The chemical problem at this site on the ANTAR domain-containing protein is that acidic side chains, exposed backbone and small hydrophobic patches lie side by side. A binder has to cover the greasy parts without stripping water from polar groups it cannot pair with. The binder here was a 118-residue nanobody. All structures and binding effects below were computed, and none was measured.

Target sequence: MSSAPSLLRELKGLRVLVIHPVDAEARVVLDQLQRIGCIVEQCWPVPERLPEDTDVVLLAVELSQRLNTQSLVEGLSEQAPPIIAVVGYENPSMLQLVLETQPAAVIERPLRPFGLLTQLLMARAAWRARIDMLAQLRKLQTRQPAVSKISMAKALLMARHRIGENDAHRRLQRDAMASRSSMEAVAQSIIDAGLPPTSE

Starting nanobody: EVQLVESGGGLVQPGRSLTLSCAASMFMVESSRMGWYRQAPGKQRELVAAINRGNTKYADSVKGRFTISRDNAKNSIYLQMNSLRPEDTALYYCARVFRTLDGDYYVWGQGTQVTVSS

Modelled complex:
Amino acid sequence: MSSAPSLLRELKGLRVLVIHPVDAEARVVLDQLQRIGCIVEQCWPVPERLPEDTDVVLLAVELSQRLNTQSLVEGLSEQAPPIIAVVGYENPSMLQLVLETQPAAVIERPLRPFGLLTQLLMARAAWRARIDMLAQLRKLQTRQPAVSKISMAKALLMARHRIGENDAHRRLQRDAMASRSSMEAVAQSIIDAGLPPTSE
Amino acid sequence: EVQLVESGGGLVQPGRSLTLSCAASMFMVESSRMGWYRQAPGKQRELVAAINRGNTKYADSVKGRFTISRDNAKNSIYLQMNSLRPEDTALYYCARVFRTLDGDYYVWGQGTQVTVSS
Repeated sequence: MSSAPSLLRELKGLRVLVIHPVDAEARVVLDQLQRIGCIVEQCWPVPERLPEDTDVVLLAVELSQRLNTQSLVEGLSEQAPPIIAVVGYENPSMLQLVLETQPAAVIERPLRPFGLLTQLLMARAAWRARIDMLAQLRKLQTRQPAVSKISMAKALLMARHRIGENDAHRRLQRDAMASRSSMEAVAQSIIDAGLPPTSE
Repeated sequence: EVQLVESGGGLVQPGRSLTLSCAASMFMVESSRMGWYRQAPGKQRELVAAINRGNTKYADSVKGRFTISRDNAKNSIYLQMNSLRPEDTALYYCARVFRTLDGDYYVWGQGTQVTVSS
């Protein structure tokens, strides 16, 4: 569990887009985020697209911006940063619009700087975990044959040379580096040399 | 609804100075990427000067003559234009710039005319 100073260091350099009207509340929030080292950009009305490299979005949800808000959200990719929705009071139309933003968190006014920092940390951590999981799934889908080949090649090296797994892995790495080939390619040539052709 | 209002344009003689102002509403200039652009007759709109979080950038044709600045209390940016030349004659626009993966996207003011002639 990280201490409060360690958590604040994780906010340094975090790019926060504040989509919020100009008012005293927005000023306080912007000042606090800047003081802790966030890179802050503010805009209003709701923009057509997010700036590149945005890490977190703090979004004031207002009915006057319904169409712009819907358009922004519809254009977001699966890898879009988390949205923290800011609301002033509840009615059915407001609640629907908030839910349409698919927010990572919802914060009621008035905005309190410490509560906001907590929500930024939590939203960012959850987003990072999801993105890492999606990346791992893609790697597993594309690397599954390679992992199997590498494991088989290591087993053949271990058996042929009577060495451990770490030594087999190092040998495979050295061979790949020496031949300027991927580990998968070297593994395949080892398999081809050591196994009979597949039947059928 | 108008977000950017330029002012300060006019007719001036070569060698003189002029200050353009751009007042922003609905957003804070201090937390925004902004710039001055100009479009001369028959030419494409071009960057003159940009400001982002205290960093400034200038087109080569205006370096040393023009200065961009920001006043957070007035929520405004300015362009100080010194040693004006006839080539500086153009419609000058204030802009808010968003850098996106698809390229830059702009929110423009209406522009203010600067004419440099005898």

Numbering runs sequentially along each chain and follows no antibody scheme. Each variant was made from the best design so far, initially the starting nanobody.

The first variant was Phe27→Leu + Val97→Thr + Arg99→Lys. In CDR1, Phe27 had rested on target Cys43. In CDR3, Val97 had grazed target Glu41, while Arg99 held target Glu52 by a salt bridge and a backbone hydrogen bond. In this variant, the predicted interaction was weakened. No reliable pose emerged, and the three replacements could not be judged separately.

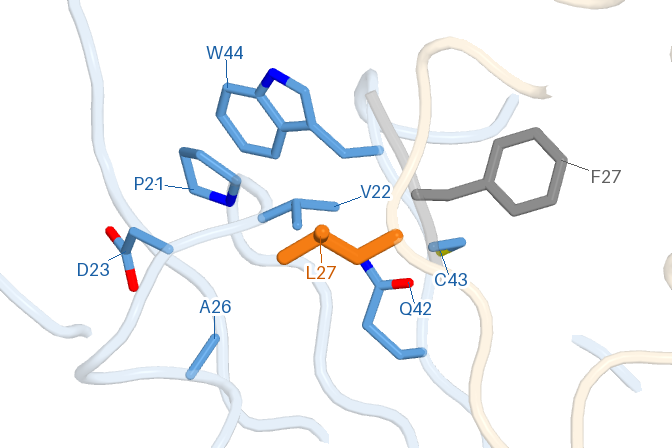
Phe27→Leu overlaid on the earlier pose near target Cys43 and Trp44, with the old side chain gray, the new one orange and target residues blue. These views use one predicted model apiece and draw its polar contacts as dashes; only those that persist from model to model count as bonds in the text.

Thr100→Gly changed a CDR3 residue that only brushed target Arg49, Leu50 and Glu52. Compared with the starting design, this binder showed a loss of predicted affinity. Its placement was uncertain, but glycine may have made the loop too flexible.

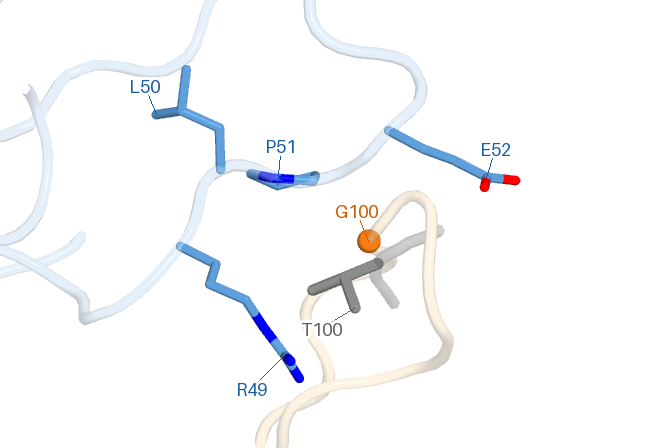
Thr100→Gly beside target Arg49, Leu50, Pro51 and Glu52.

Ser32→Gln + Arg96→Trp + Arg99→Met altered the Glu52 partner along with two residues hydrogen-bonded to the backbone of target Gln42. Arg96, in CDR3, had also formed a salt bridge with target Glu41 and leaned on Cys43. Owing to these replacements, the modelled complex weakened. The new contacts could not be assigned, though removing two positive charges facing glutamates was a plausible cause.

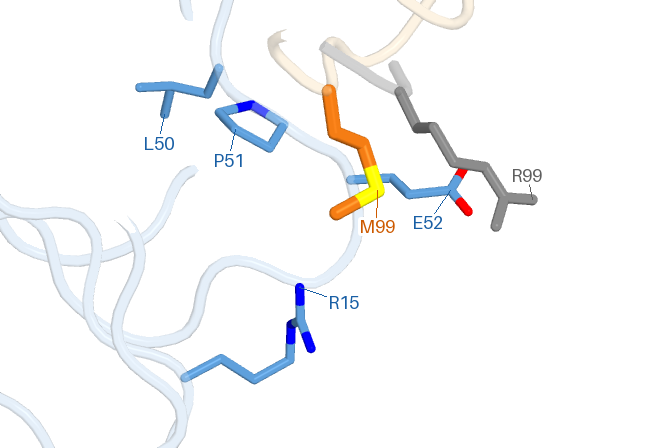
Arg99→Met overlaid on the earlier pose near target Arg15, Pro51 and Glu52.

Leu101→Tyr put an aromatic ring where the CDR3 leucine lay against target Glu52. The variant roughly kept its predicted affinity and was not carried forward. It gave no dependable pose, but the result suggested some tolerance at this position.

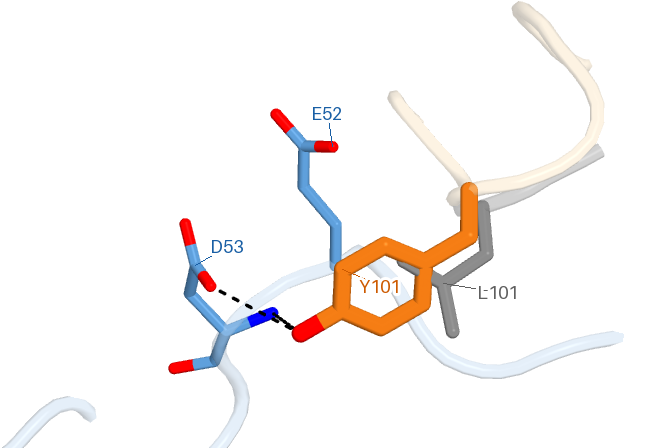
Leu101→Tyr beside target Glu52 and Asp53.

Met28→Leu replaced a CDR1 methionine that touched target Val22, Ala26, Arg27, Leu30 and Gln42. After this replacement, the binder was predicted to bind tighter, and it became the best design so far. Leucine retained Val22, Arg27 and the backbone hydrogen bond to Gln42, while binder Glu30 lost its salt bridge to target Arg27. These reduced contacts did not explain the gain.

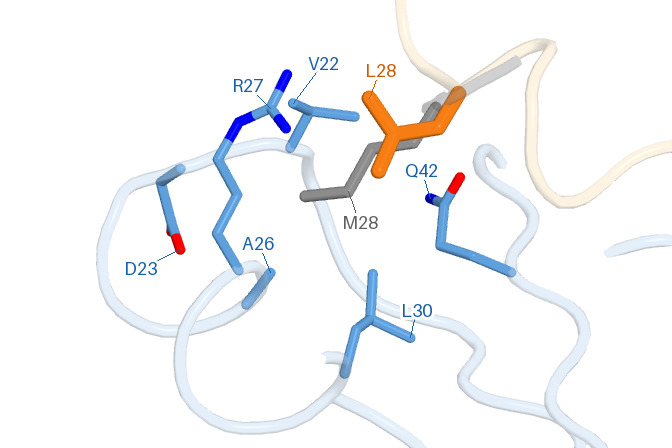
Met28→Leu among target Val22, Ala26, Arg27, Leu30 and Gln42.

On that Leu28 background came Phe98→Val + Arg99→Tyr + Tyr105→Arg, all in CDR3. Phe98 had covered target Cys43 and Pro47, Arg99 had bonded to the backbone of target Glu52, and Tyr105 had lain against target Glu48. In this variant, the computed interaction was greatly weakened. No trustworthy pose was found. Lost aromatic packing may have contributed, although no replacement was isolated.

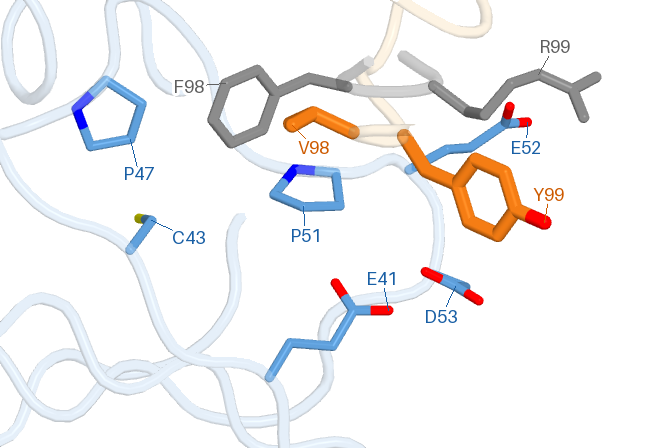
Arg99→Tyr and Phe98→Val near target Cys43, Pro47, Pro51 and Glu52.

Met26→Tyr changed the CDR1 residue resting on target Trp44. Relative to the best design so far, the binder showed a loss of predicted affinity. The geometry remained unresolved, but a rigid ring may fit against the tryptophan less easily than a flexible methionine.

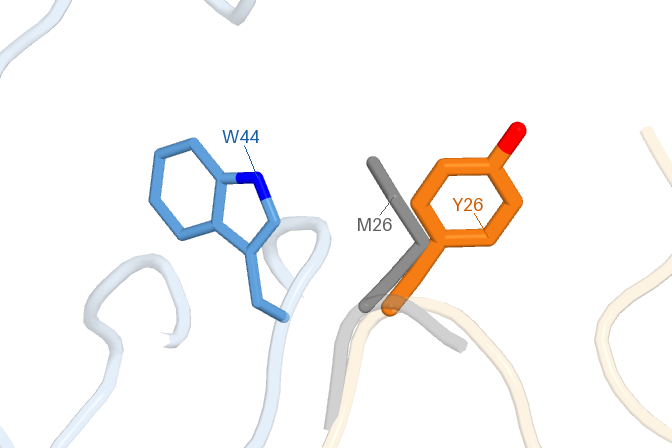
Met26→Tyr beside target Trp44.

Arg96→Tyr exchanged only the arginine that engaged target Glu41, Gln42 and Cys43. Owing to this replacement, the modelled complex weakened sharply and had no well-defined pose. Tyrosine offers bulk and a hydroxyl but no positive charge, so it probably left Glu41 without a suitable partner.

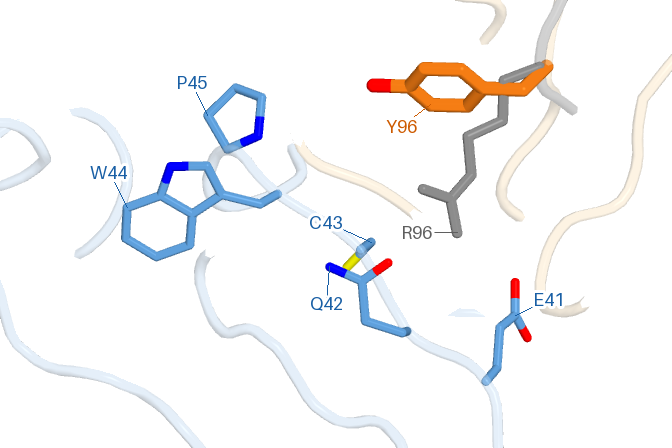
Arg96→Tyr overlaid on the earlier pose near target Glu41, Gln42 and Cys43.

Arg96→Gly removed that same side chain altogether. This variant lost a great deal of predicted affinity and could not be placed reliably. With both a large and a minimal neutral residue faring badly, arginine's charge and hydrogen bonding seemed to matter more than size alone.

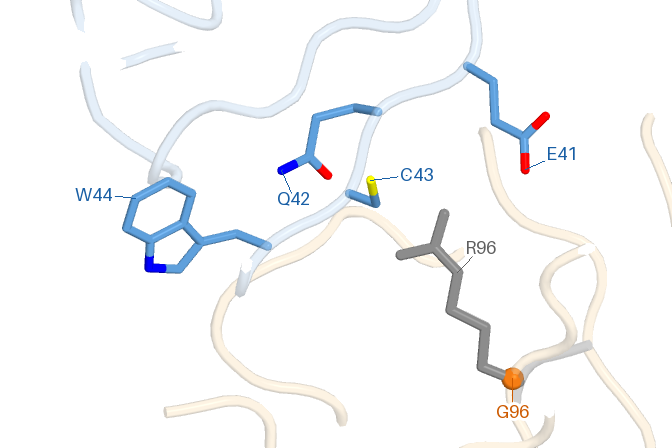
Arg96→Gly overlaid on the earlier pose near target Glu41, Gln42, Cys43 and Trp44.

Ser31→Gln lengthened a CDR1 residue that sat against target Glu41 and Gln42 and paired backbone to backbone with the latter. Afterward, the binder was expected to bind tighter, and the design with Leu28 and Gln31 became the best so far. Glutamine kept the same partners. It may have covered them more fully, but its contacts offered no clear explanation.

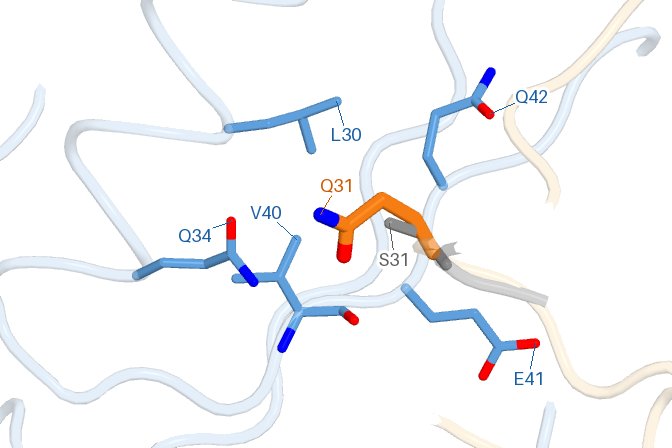
Ser31→Gln near target Leu30, Gln34, Val40, Glu41 and Gln42.

Next came Met26→Leu + Phe27→Leu + Arg96→Ile. Met26 now lay on target Trp44 and Pro45, Phe27 only skimmed the surface around target Cys43, and Arg96 still held target Glu41, Gln42 and Cys43. In this variant, the predicted interaction was greatly weakened, with no convincing pose. Judging from the single replacements, losing Arg96 could have been enough.

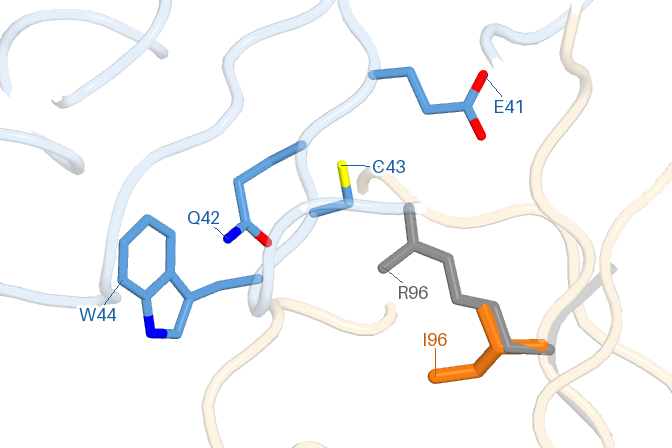
Arg96→Ile overlaid on the earlier pose near target Glu41, Gln42 and Cys43.

Leu28→Met restored the original residue where leucine touched target Val22 and made a backbone hydrogen bond to Gln42. Compared with the best design so far, this binder showed a large loss of computed affinity. Methionine kept those contacts and added packing against target Arg27, Leu30 and Gln42, so lost contact was not the apparent cause. The cost of ordering a more flexible side chain was one possibility.

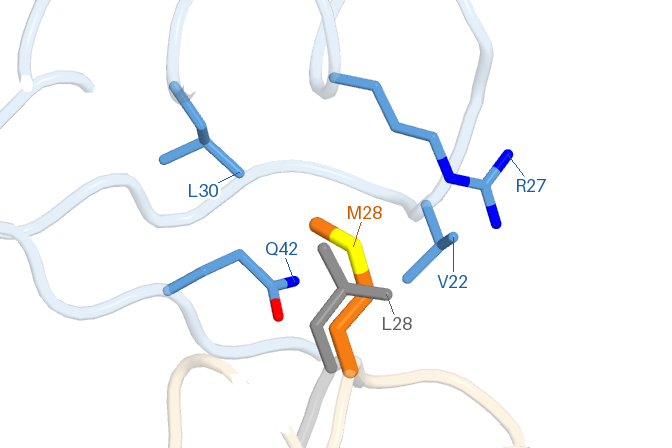
Leu28→Met among target Val22, Arg27, Leu30 and Gln42.

Tyr105→Asp replaced a ring lying across target Glu48 and Arg49. The variant lost much of its predicted affinity. Its binding geometry was unclear, but aspartate would offer less packing surface and could bring a negative charge close to Glu48.

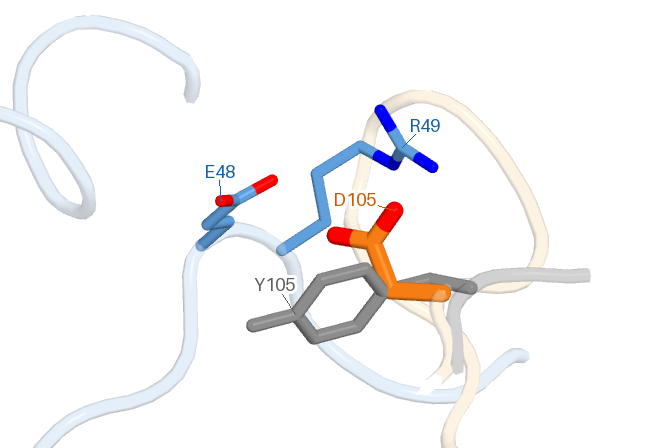
Tyr105→Asp overlaid on the earlier pose beside target Glu48 and Arg49.

Thr100→Ala trimmed the threonine that lightly touched the target loop from Arg49 to Glu52. After this replacement, the binder was predicted to bind far more loosely. Alanine still grazed the loop. Elsewhere, binder Ser32 gained a hydrogen bond to the target Gln42 backbone, binder Asp102 met target Arg49, and binder Glu30 approached the like-charged target Asp31. These mixed changes did not explain the loss, but together with the glycine result it suggested that threonine helped shape CDR3.

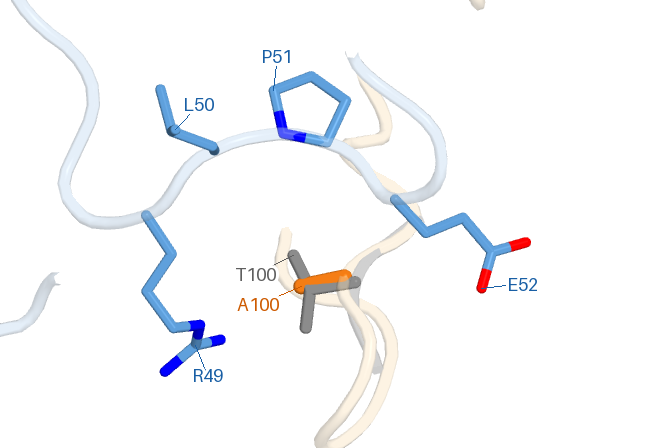
Thr100→Ala beside target Arg49, Leu50, Pro51 and Glu52.

Leu28→Ile + Val97→Ile + Arg99→Lys changed residues that respectively contacted target Val22 and Gln42, brushed Glu41, and bonded to the Glu52 backbone. In this variant, the modelled interaction was about preserved, and the best design so far stayed in place. Both backbone bonds survived, and Ile28 touched target Val22, Arg27 and Gln42. Binder Ser32 and Tyr105 gained hydrogen bonds to the backbones of target Gln42 and Arg49, respectively. Keeping each side chain's character probably made the set tolerable.

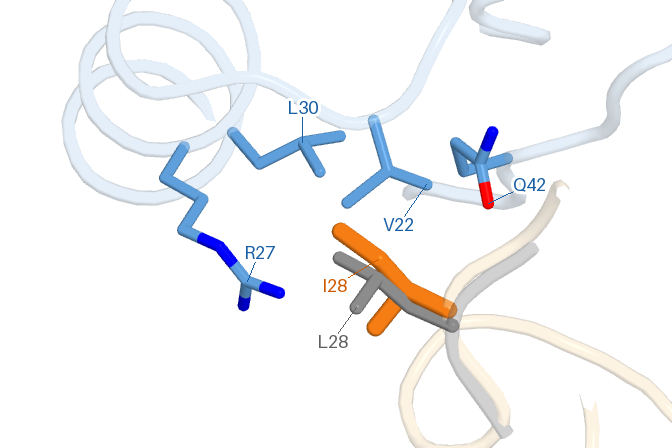
Leu28→Ile among target Val22, Arg27, Leu30 and Gln42.

Met26→Tyr was then made with Gln31 present, where the methionine contacted target Trp44 and Pro45. Against the best design so far, the binder showed a large drop in predicted affinity. Again no pose was dependable, but the agreement between two backgrounds suggested that tyrosine suited this patch poorly.

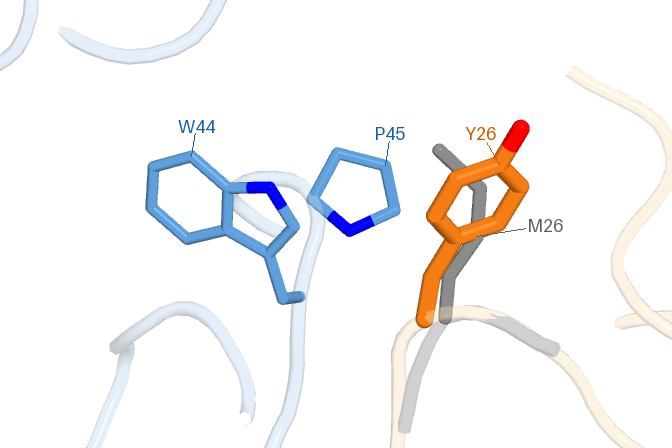
Met26→Tyr beside target Trp44 and Pro45.

Val97→Lys placed a charge next to binder Arg96, at a position that only grazed target Glu41. Owing to this replacement, the computed complex weakened greatly. With no reliable pose, the cause remained open, though lysine may have disturbed the base of CDR3.

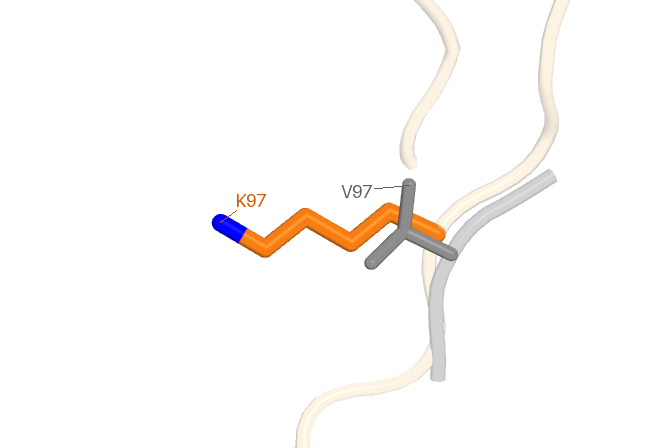
Val97→Lys, with no target residue close enough to be drawn.

Leu28→Met + Gln31→Phe + Asn52→Trp spanned CDR1 and CDR2. Leu28 had contacted target Val22 and Gln42, Gln31 had lain against target Glu41 and Gln42, and binder Asn52 had no consistent partner. This variant gained greatly in predicted affinity and was kept. Met28 reached target Val22, Arg27 and Leu30, Phe31 added target Leu30 and Val40, and both kept their backbone bonds to Gln42. Trp52 settled against target Glu41.

Nearby, binder Arg53 traded a hydrogen bond to the target Val40 backbone for packing against Ile39, binder Ser32 bonded to the target Gln42 backbone, and binder Glu30 came close to target Asp31. Since Leu28→Met alone had been unfavorable, the gain probably involved one or both aromatic residues burying more surface, perhaps in cooperation with methionine. Neither was tested alone.

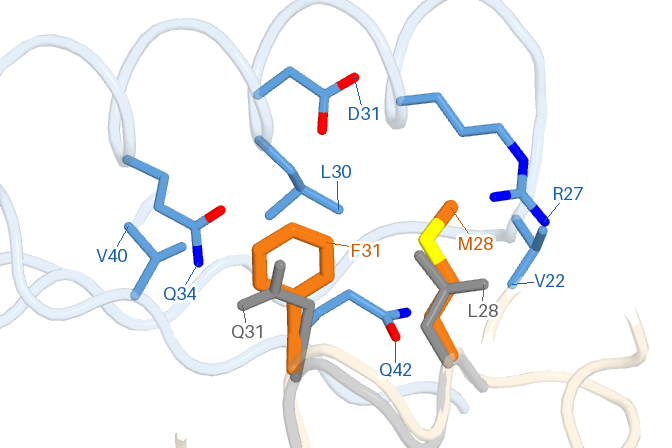
Gln31→Phe and Leu28→Met near target Val22, Arg27, Leu30, Val40 and Gln42.

That variant was the best overall. It differed from the start only by Ser31→Phe + Asn52→Trp and was predicted to bind far better, with a confidently modelled interface.

Final nanobody: EVQLVESGGGLVQPGRSLTLSCAASMFMVEFSRMGWYRQAPGKQRELVAAIWRGNTKYADSVKGRFTISRDNAKNSIYLQMNSLRPEDTALYYCARVFRTLDGDYYVWGQGTQVTVSS

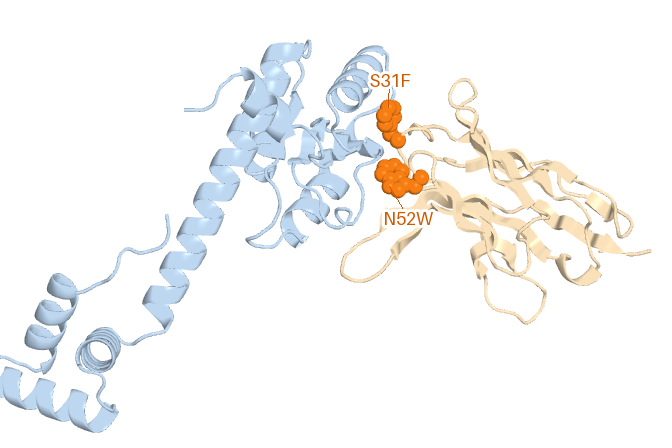
The whole final complex, with the target pale blue, the binder pale orange and side chains that differ from the start as orange spheres.

Taken together, the predictions favored a binder anchored on the target strand from Glu41 to Cys43. Arginine at binder position 96 was the best-supported requirement, supplying a salt bridge, a hydrogen bond and packing, while positions 28, 31 and 32 hydrogen-bonded to target Gln42. Around that polar core, they favored Phe31 and Trp52 in combination, methionine at 26 against target Trp44, and a hydrophobic residue at 28, where leucine beat methionine in both direct comparisons but was never tried alongside the two aromatics.

In CDR3, the favored arrangement kept Phe98 on target Cys43 and Pro47, Tyr105 along target Glu48 and Arg49, and a basic residue at 99 with its backbone paired to target Glu52, although 98 and 99 were never changed alone. The predictions argued against neutral replacements for Arg96, tyrosine at 26, aspartate at 105, lysine at 97, and glycine or alanine at 100. Those last two positions hardly touched the target, so sparse contact was no guarantee that a residue could be changed freely.